The surface that the binder covered was made mostly of loops, with a few strands alongside, and it mixed aromatic rings with lysines and exposed backbone. It belonged to an MmcQ/YjbR family DNA-binding protein from Prevotella, of which this sequence may be one domain.

The target: MNIEDLRSFFLSLSGNVVEKFPFQQFKTARNALAFYTGGHIFCYSDINELRHVTVKYRKEDMSASLEEYDCLELPYYGNLKYWIGTDATRAEMALLKRLITDSFRLTGKKK

The starting binder, a nanobody of 113 residues: QVQLQESGGGLVQPGGSLRLSCAASGTTISLSEWGWYRQAPGKERELVASISRGGTPDYAESVEGRFTISRDNVKNTLYLQMNSLKPEDTAMYYCRDLFDSSWGQGTQVTVSS

In silico complex, binder last:
Amino acid sequence: MNIEDLRSFFLSLSGNVVEKFPFQQFKTARNALAFYTGGHIFCYSDINELRHVTVKYRKEDMSASLEEYDCLELPYYGNLKYWIGTDATRAEMALLKRLITDSFRLTGKKK
Amino acid sequence: QVQLQESGGGLVQPGGSLRLSCAASGTTISLSEWGWYRQAPGKERELVASISRGGTPDYAESVEGRFTISRDNVKNTLYLQMNSLKPEDTAMYYCRDLFDSSWGQGTQVTVSS
């Protein structure tokens, strides 16, 4: 899996996807590269562990999904109730794209 | 709905102390990284203190040694103890989950002689 392909995918979701390092002045989540839509984070990854991609996720599906999929995990950072991590080296690309797209759509509806 | 209620601000002389509180509802403080932000007139909001999910604090250089972030997981409340206050600390103070976009009304801290 190519990280540049993932980055290109994030940016293709909408013309207003923005990437930032929102916490670079602090040790907590310093290296988190975060992707925003409408001022809200929908996806992030630590640049030293780009294999770990974290997305917003439905609370009610969290436990079952963590048990069903080996490539899903508790997130590096973020609220354990609303964020789920993925191992991008183990996840099928179609699953990863779906998770990112779903997070983007859930976050965009908050406008 | 996430709701954040900041309190404990006020007018204080340089060298004084204040303790800010942030009562949260609709979210659980211990499940995420939280922080205190401040916004001085004419400036952007800035993160000044954070606490990790595991309870490890971190601080901006400008407040380290003077401010202490803490939380009470039973009360679902975040705190900021501010000691040795300076005029430069004058700002509206806000709490927030670092990865969320919810803001409260804030609490005003004014340090003047």

Every structure and verdict here was a computed prediction of the interface, with no experiment behind it. Numbering runs sequentially along each chain, not by an antibody scheme. All replacements were in the binder, and each mutant was made from and compared with the current lead, initially the starting design.

## Mutant 1: positions 58 and 99

Asp58Pro in CDR2 with Phe99Ser in CDR3 ranked far lower, and no reliable pose emerged. Asp58 had hydrogen-bonded to the backbone of target Lys27, while Phe99 had nestled among target Phe23, Tyr44, Tyr77 and Trp83. Proline lacks the carboxylate and serine the ring, so either loss could have mattered.

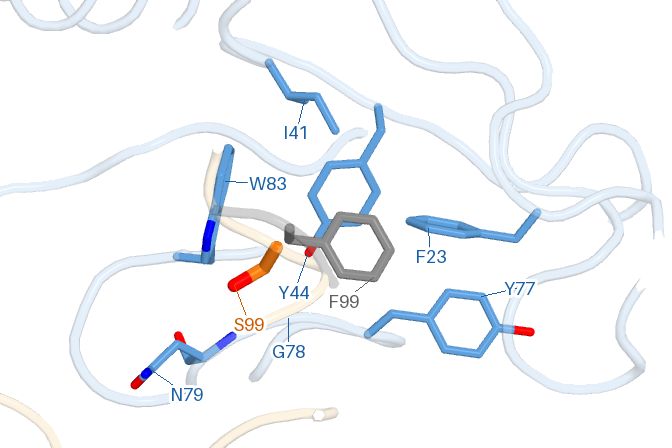
Phe99Ser laid onto the earlier pose near target Phe23, Tyr44, Tyr77 and Trp83, with the old side chain gray, the new one orange and the target's residues blue. Only one of the repeated predictions is pictured each time, with dashes for its possible hydrogen bonds; a bond that most other predictions lack is treated as absent in the text.

## Mutant 2: positions 31 and 50

Leu31Lys in CDR1 with Ser50Tyr in CDR2 was expected to give a weaker binder. Where serine had made little contact, Tyr50 reached the target's Phe23 and Phe26 and hydrogen-bonded to its Thr28. But Lys31 lost leucine's packing and backbone bond with target Leu80, perhaps repelled by the neighbouring Lys81.

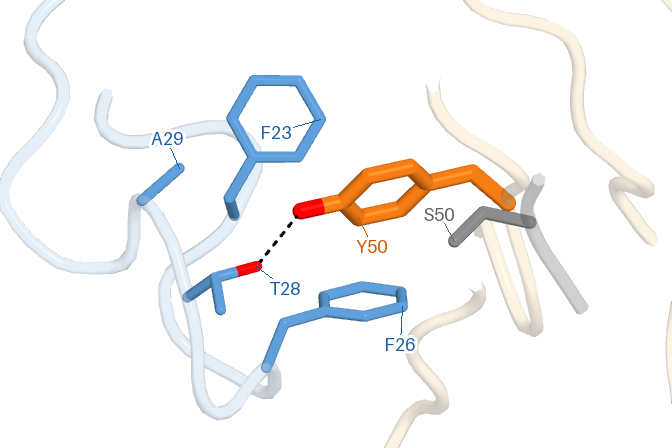
Ser50Tyr beside target Phe23, Phe26 and Thr28.

## Mutant 3: position 98

Leu98Ser, alone in CDR3, was predicted to destabilize the complex severely. Leucine had rested against target Phe23, and without it the binder had no dependable placement. Serine was probably too short to cover that ring.

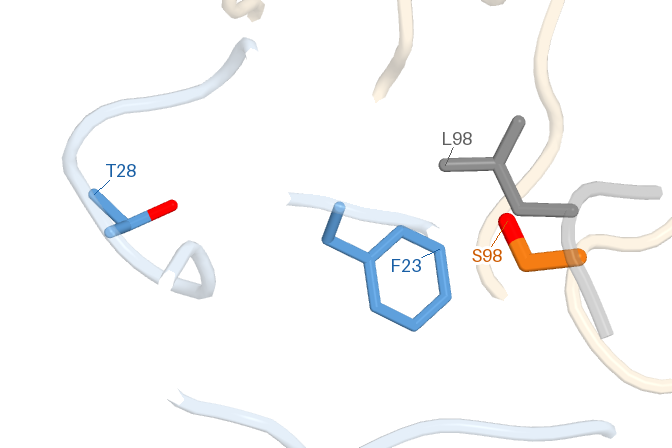
Leu98Ser near target Phe23 and Thr28.

## Mutant 4: positions 50 and 97

Ser50Met in CDR2 with Asp97His in CDR3 was inferior by the score. Ser50 had only grazed the target, whereas Asp97 had hydrogen-bonded to target Asn79. Both newcomers were bulkier, but the pose was too uncertain to show whether either had crowded the interface.

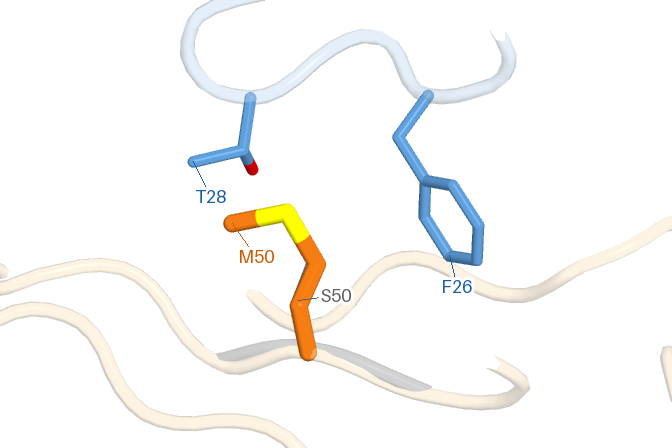
Ser50Met laid onto the earlier pose beside target Phe26 and Thr28.

## Mutant 5: positions 31 and 58

Leu31Asp in CDR1 with Asp58Glu in CDR2 ranked higher and became the current lead. Asp31 kept the backbone bond to target Leu80 and traded hydrophobic packing for a salt bridge with target Lys81. Glu58, one carbon longer than aspartate, held its contacts with target Phe26 and Lys27 and added hydrogen bonds to Thr28. Either gain could have helped.

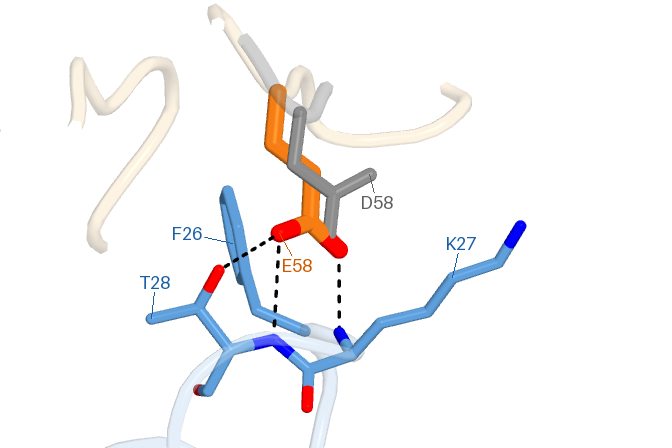
Asp58Glu alongside target Phe26, Lys27 and Thr28.

## Mutant 6: positions 31 and 32

Two CDR1 replacements, Asp31Leu and Ser32Thr, were expected to make a much weaker binder. Leu31 lay against target Leu80 and Lys81 but could form no salt bridge. Thr32 reproduced serine's packing and hydrogen bond at target Asn79. The lost charge pair was the visible cost, though threonine's extra methyl may also have contributed.

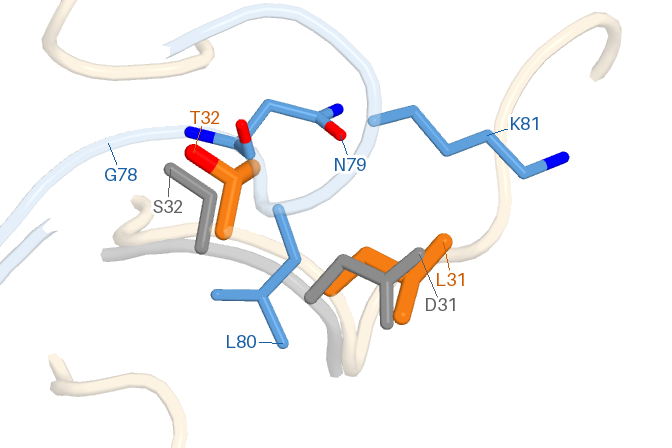
Asp31Leu and Ser32Thr by target Asn79, Leu80 and Lys81.

## Mutant 7: position 99

Phe99Trp in CDR3 was predicted to stabilize the complex and was carried forward. Tryptophan retained phenylalanine's contacts with target Phe23, Tyr44, Tyr77, Gly78 and Trp83 and also reached Ala29, while the binder's framework Leu47 gained contact with Phe23. The larger ring probably filled this aromatic pocket more completely.

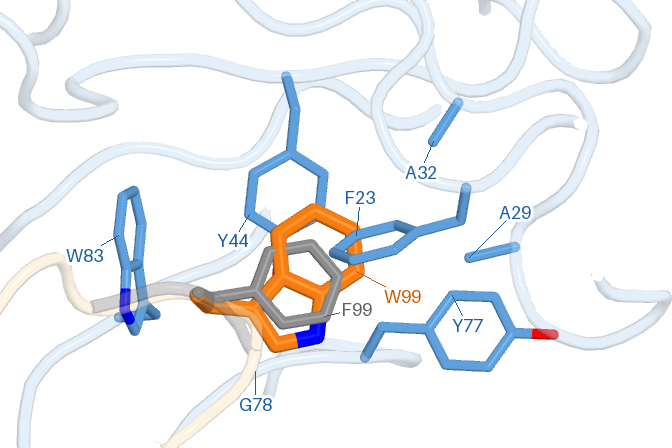
Phe99Trp among target Phe23, Ala29, Tyr44, Tyr77 and Trp83.

## Mutant 8: positions 32 and 101

Ser32Gly in CDR1 with Ser101Gly in CDR3 ranked about level with the current lead, which stayed. The serines' hydrogen bonds to the target backbone, at Asn79 and Gly39 respectively, disappeared. New bonds elsewhere, including one from binder Asp100 to target His40, may have compensated.

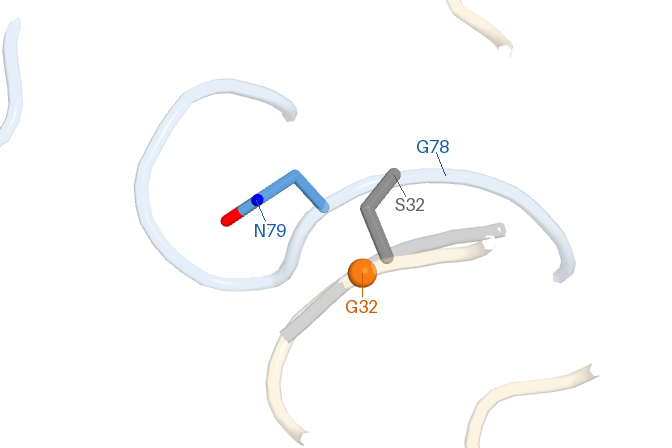
Ser32Gly next to target Gly78 and Asn79.

## Mutant 9: positions 32 and 33

Ser32Val and Glu33Asp, both in CDR1, were far inferior by the score. Valine, having no hydroxyl, touched target Asn79 without serine's hydrogen bond. The shorter Asp33 still bonded to the backbone of target Gly78 but no longer lay against Tyr77. The binder's Asp31 also lost its salt bridge, suggesting a wider disturbance of the loop.

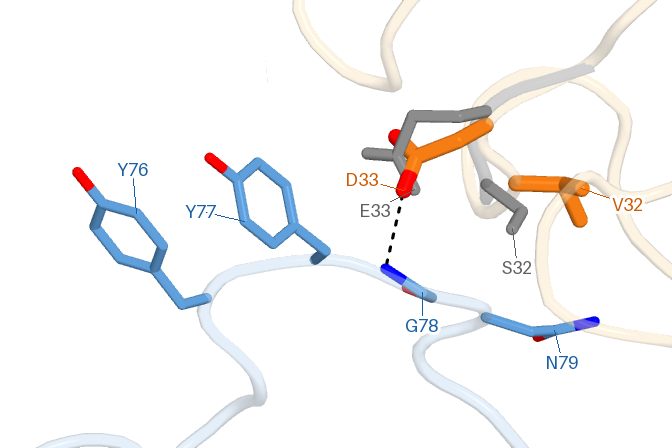
Ser32Val and Glu33Asp facing target Tyr77, Gly78 and Asn79.

## Mutant 10: positions 50 and 53

The CDR2 pair Ser50Tyr and Arg53His ranked far lower. Tyr50 added a hydrogen bond to target Thr28. Arg53, however, had bonded to the target backbone at Pro75, Tyr76 and Gly78 and leaned on Tyr77 and Leu80. Histidine hardly reached that loop, which was the likelier source of the drop.

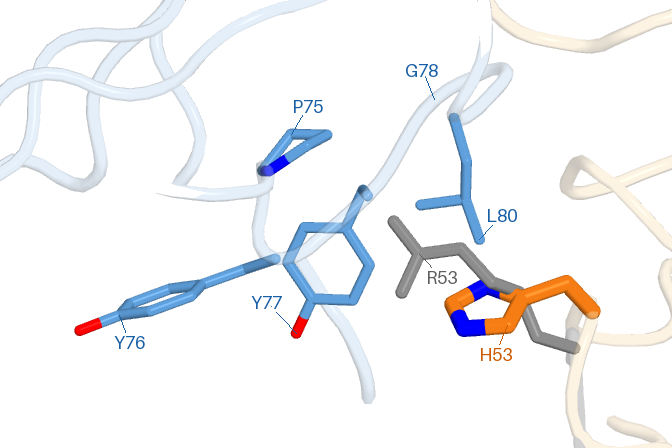
Arg53His at the target loop containing Pro75, Tyr76, Gly78 and Leu80.

## Mutant 11: positions 26 and 50

Gly26Pro in CDR1 with Ser50Lys in CDR2 was expected to be a stronger binder and took over as the current lead. Lys50 kept serine's contact with target Phe26, and its long, amine-tipped side chain added hydrogen bonds to the backbone and side chain of Thr28. Pro26 gave up glycine's backbone bond to target Tyr82, but may have stiffened CDR1. The two effects were not separated.

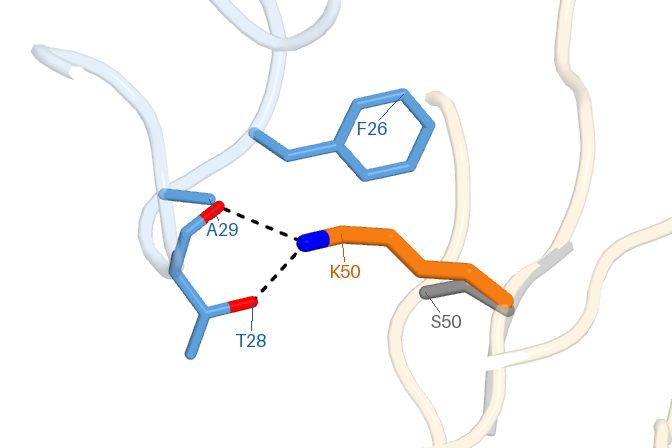
Ser50Lys near target Phe26, Thr28 and Ala29.

## Mutant 12: positions 53 and 100

Arg53Gln in CDR2 with Asp100Trp in CDR3 was predicted to destabilize the complex greatly. Glutamine, shorter and uncharged, kept none of arginine's hold on the target loop. Trp100 met target Tyr82 but forfeited aspartate's salt bridge with target Lys110. Ring packing seemed a poor exchange for those polar contacts.

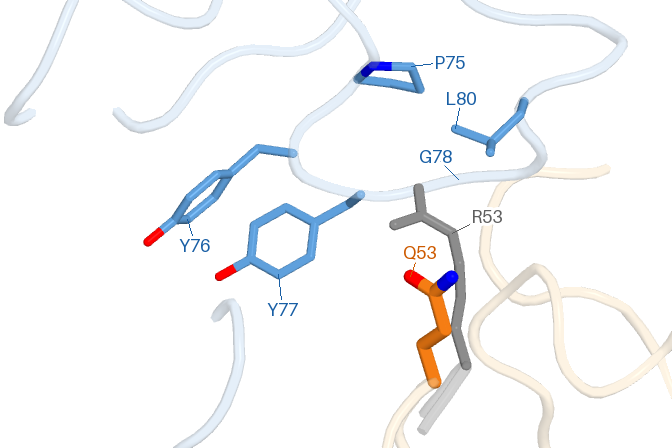
Arg53Gln opposite target Pro75, Tyr76, Gly78 and Leu80.

## Mutant 13: positions 97 and 100

With Asp97Lys and Asp100Gly in CDR3, the mutant ranked far lower and could not be placed reliably. Asp97 had only brushed target Asn79, while Asp100 had paired with target Lys110. Removing both acids and adding a base plausibly ill suited a surface bearing lysines.

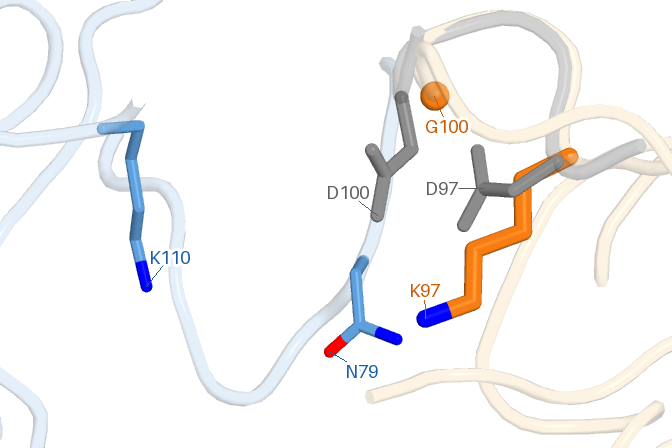
Asp97Lys and Asp100Gly with target Asn79 and Lys110.

## Mutant 14: positions 59 and 98

Tyr59Val in CDR2 with Leu98Phe in CDR3 was inferior by the score. Position 59 remained marginal to the interface. Phe98 extended beyond target Phe23 to Pro22, Ile41 and Tyr44, yet the binder's Asp31 lost its salt bridge and its Thr27 lost a hydrogen bond to target Asn79. The added bulk may have shifted the binder at CDR1's expense.

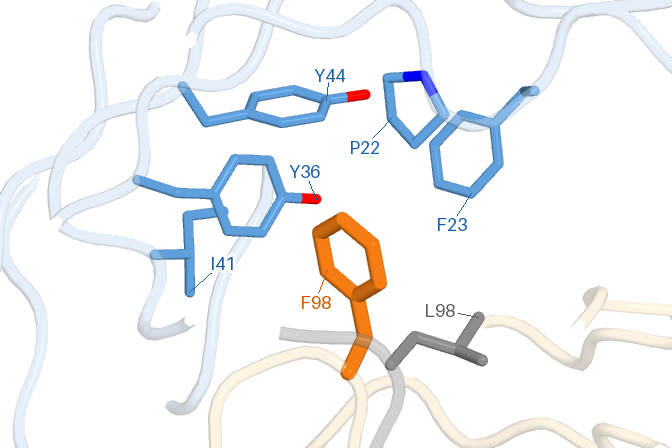
Leu98Phe amid target Pro22, Phe23, Ile41 and Tyr44.

## Mutant 15: positions 31 and 101

A weaker binder was expected from Asp31Asn in CDR1 with Ser101His in CDR3. Neutral Asn31 kept only the backbone bond to target Leu80. His101 still touched target His40 but lacked serine's bond to Gly39, and binder Asp100 parted from target Lys110. Losing both salt bridges offered a plausible explanation.

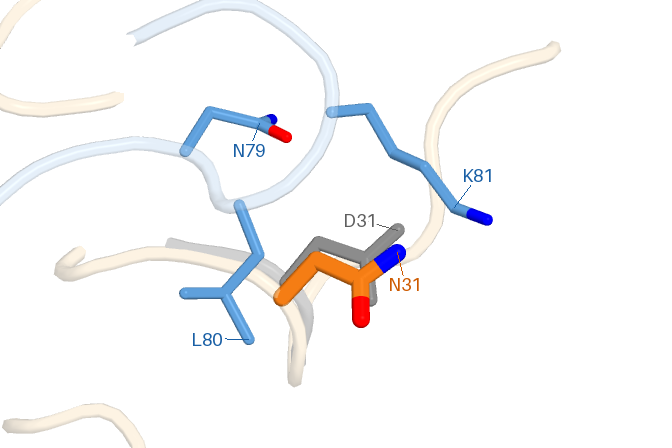
Asp31Asn beside target Leu80 and Lys81.

## Mutant 16: positions 53 and 100

Arg53Trp in CDR2 with Asp100Tyr in CDR3 ranked far lower, with no trustworthy pose. Aromatic rings could presumably reproduce neither arginine's fan of hydrogen bonds to the target backbone nor aspartate's pairing with target Lys110.

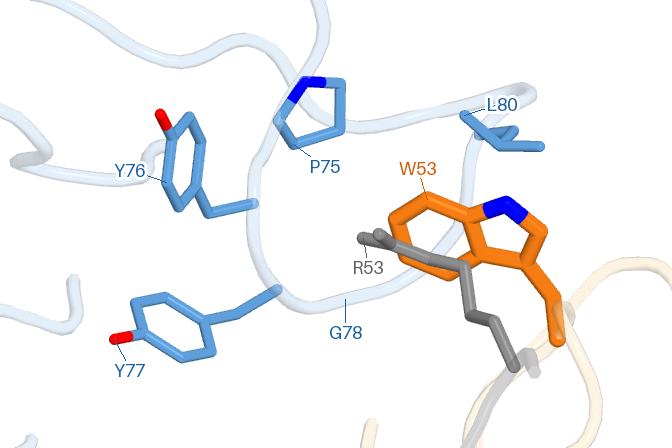
Arg53Trp by target Pro75, Tyr76, Tyr77 and Gly78.

## Mutant 17: positions 59 and 98

Tyr59Phe in CDR2 with Leu98Gln in CDR3 was roughly equal by the score and was not adopted. Phe59, like tyrosine, scarcely met target Phe26. Gln98 lay against target Phe23 as leucine had, suggesting that a medium-sized side chain could serve there even with a polar tip.

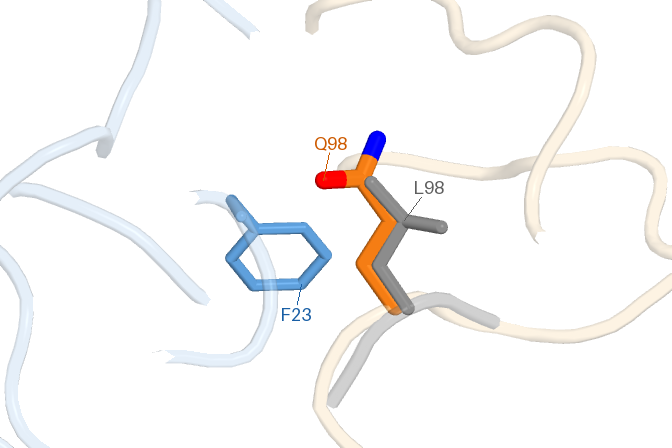
Leu98Gln against target Phe23.

## Mutant 18: positions 32 and 53

Ser32Asp in CDR1 with Arg53Tyr in CDR2 was predicted to destabilize the complex sharply, and its pose was unresolved. Serine and arginine had both hydrogen-bonded to the backbone of one target loop. Aspartate may have been repelled by the carbonyls there, while tyrosine offered only a single donor.

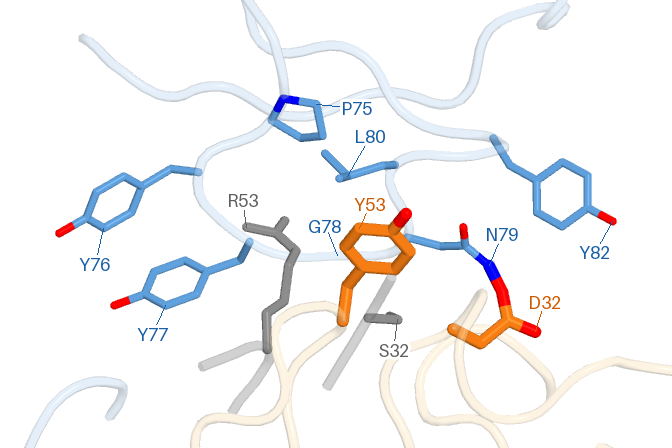
Ser32Asp and Arg53Tyr along the target loop from Pro75 to Leu80.

## Mutant 19: positions 27 and 31

Thr27Ile and Asp31Leu, both in CDR1, ranked lower. Ile27 exchanged threonine's hydrogen bond with target Asn79 for packing against target Tyr82. Leu31 touched target Leu80 and Lys81, again without the salt bridge. Hydrophobic contact apparently did not repay the polar losses.

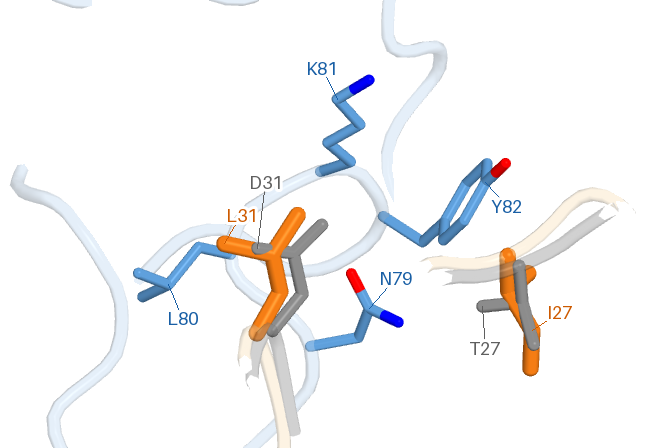
Thr27Ile and Asp31Leu near target Asn79, Leu80, Lys81 and Tyr82.

## The resulting design

The overall best was mutant 11, carrying Gly26Pro, Leu31Asp, Ser50Lys, Asp58Glu and Phe99Trp. It ranked far above the start, and its interface was predicted with confidence.

Its sequence: QVQLQESGGGLVQPGGSLRLSCAASPTTISDSEWGWYRQAPGKERELVAKISRGGTPEYAESVEGRFTISRDNVKNTLYLQMNSLKPEDTAMYYCRDLWDSSWGQGTQVTVSS

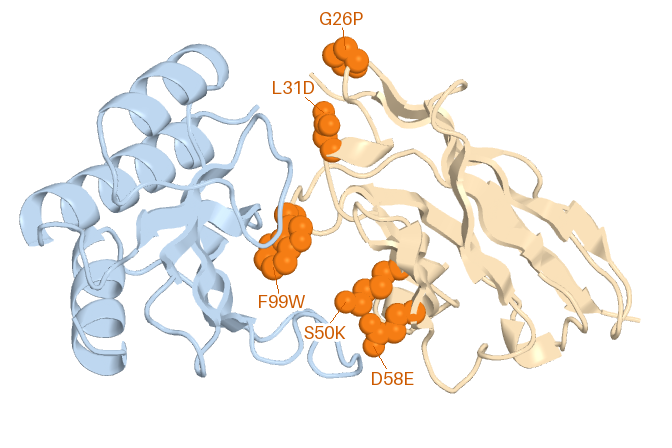
The whole final complex, with the target pale blue, the binder pale orange and the side chains that differ from the start as orange spheres.

The predictions favored a large aromatic at binder position 99, with tryptophan preferred to phenylalanine in the pocket around target Phe23, Tyr44, Tyr77 and Trp83. Beside it, position 98 suited a medium side chain, leucine or glutamine, to cover Phe23. Serine was poor there, and these were the two positions tested singly.

The remaining preferences were inferred from paired replacements. They favored Arg53 for the target backbone from Pro75 to Gly78, and acids at binder positions 31 and 100 for target Lys81 and Lys110. Long polar side chains, Lys50 and Glu58, suited target Phe26 and Thr28. Binder Thr27, Glu33 and a small residue at 32 completed the hold on the target loop around Asn79.

The changes to avoid, by these predictions, were replacing Arg53, removing the acids that faced lysines, enlarging positions 32 or 97, and buying extra hydrophobic contact at the cost of the polar contacts around the pocket.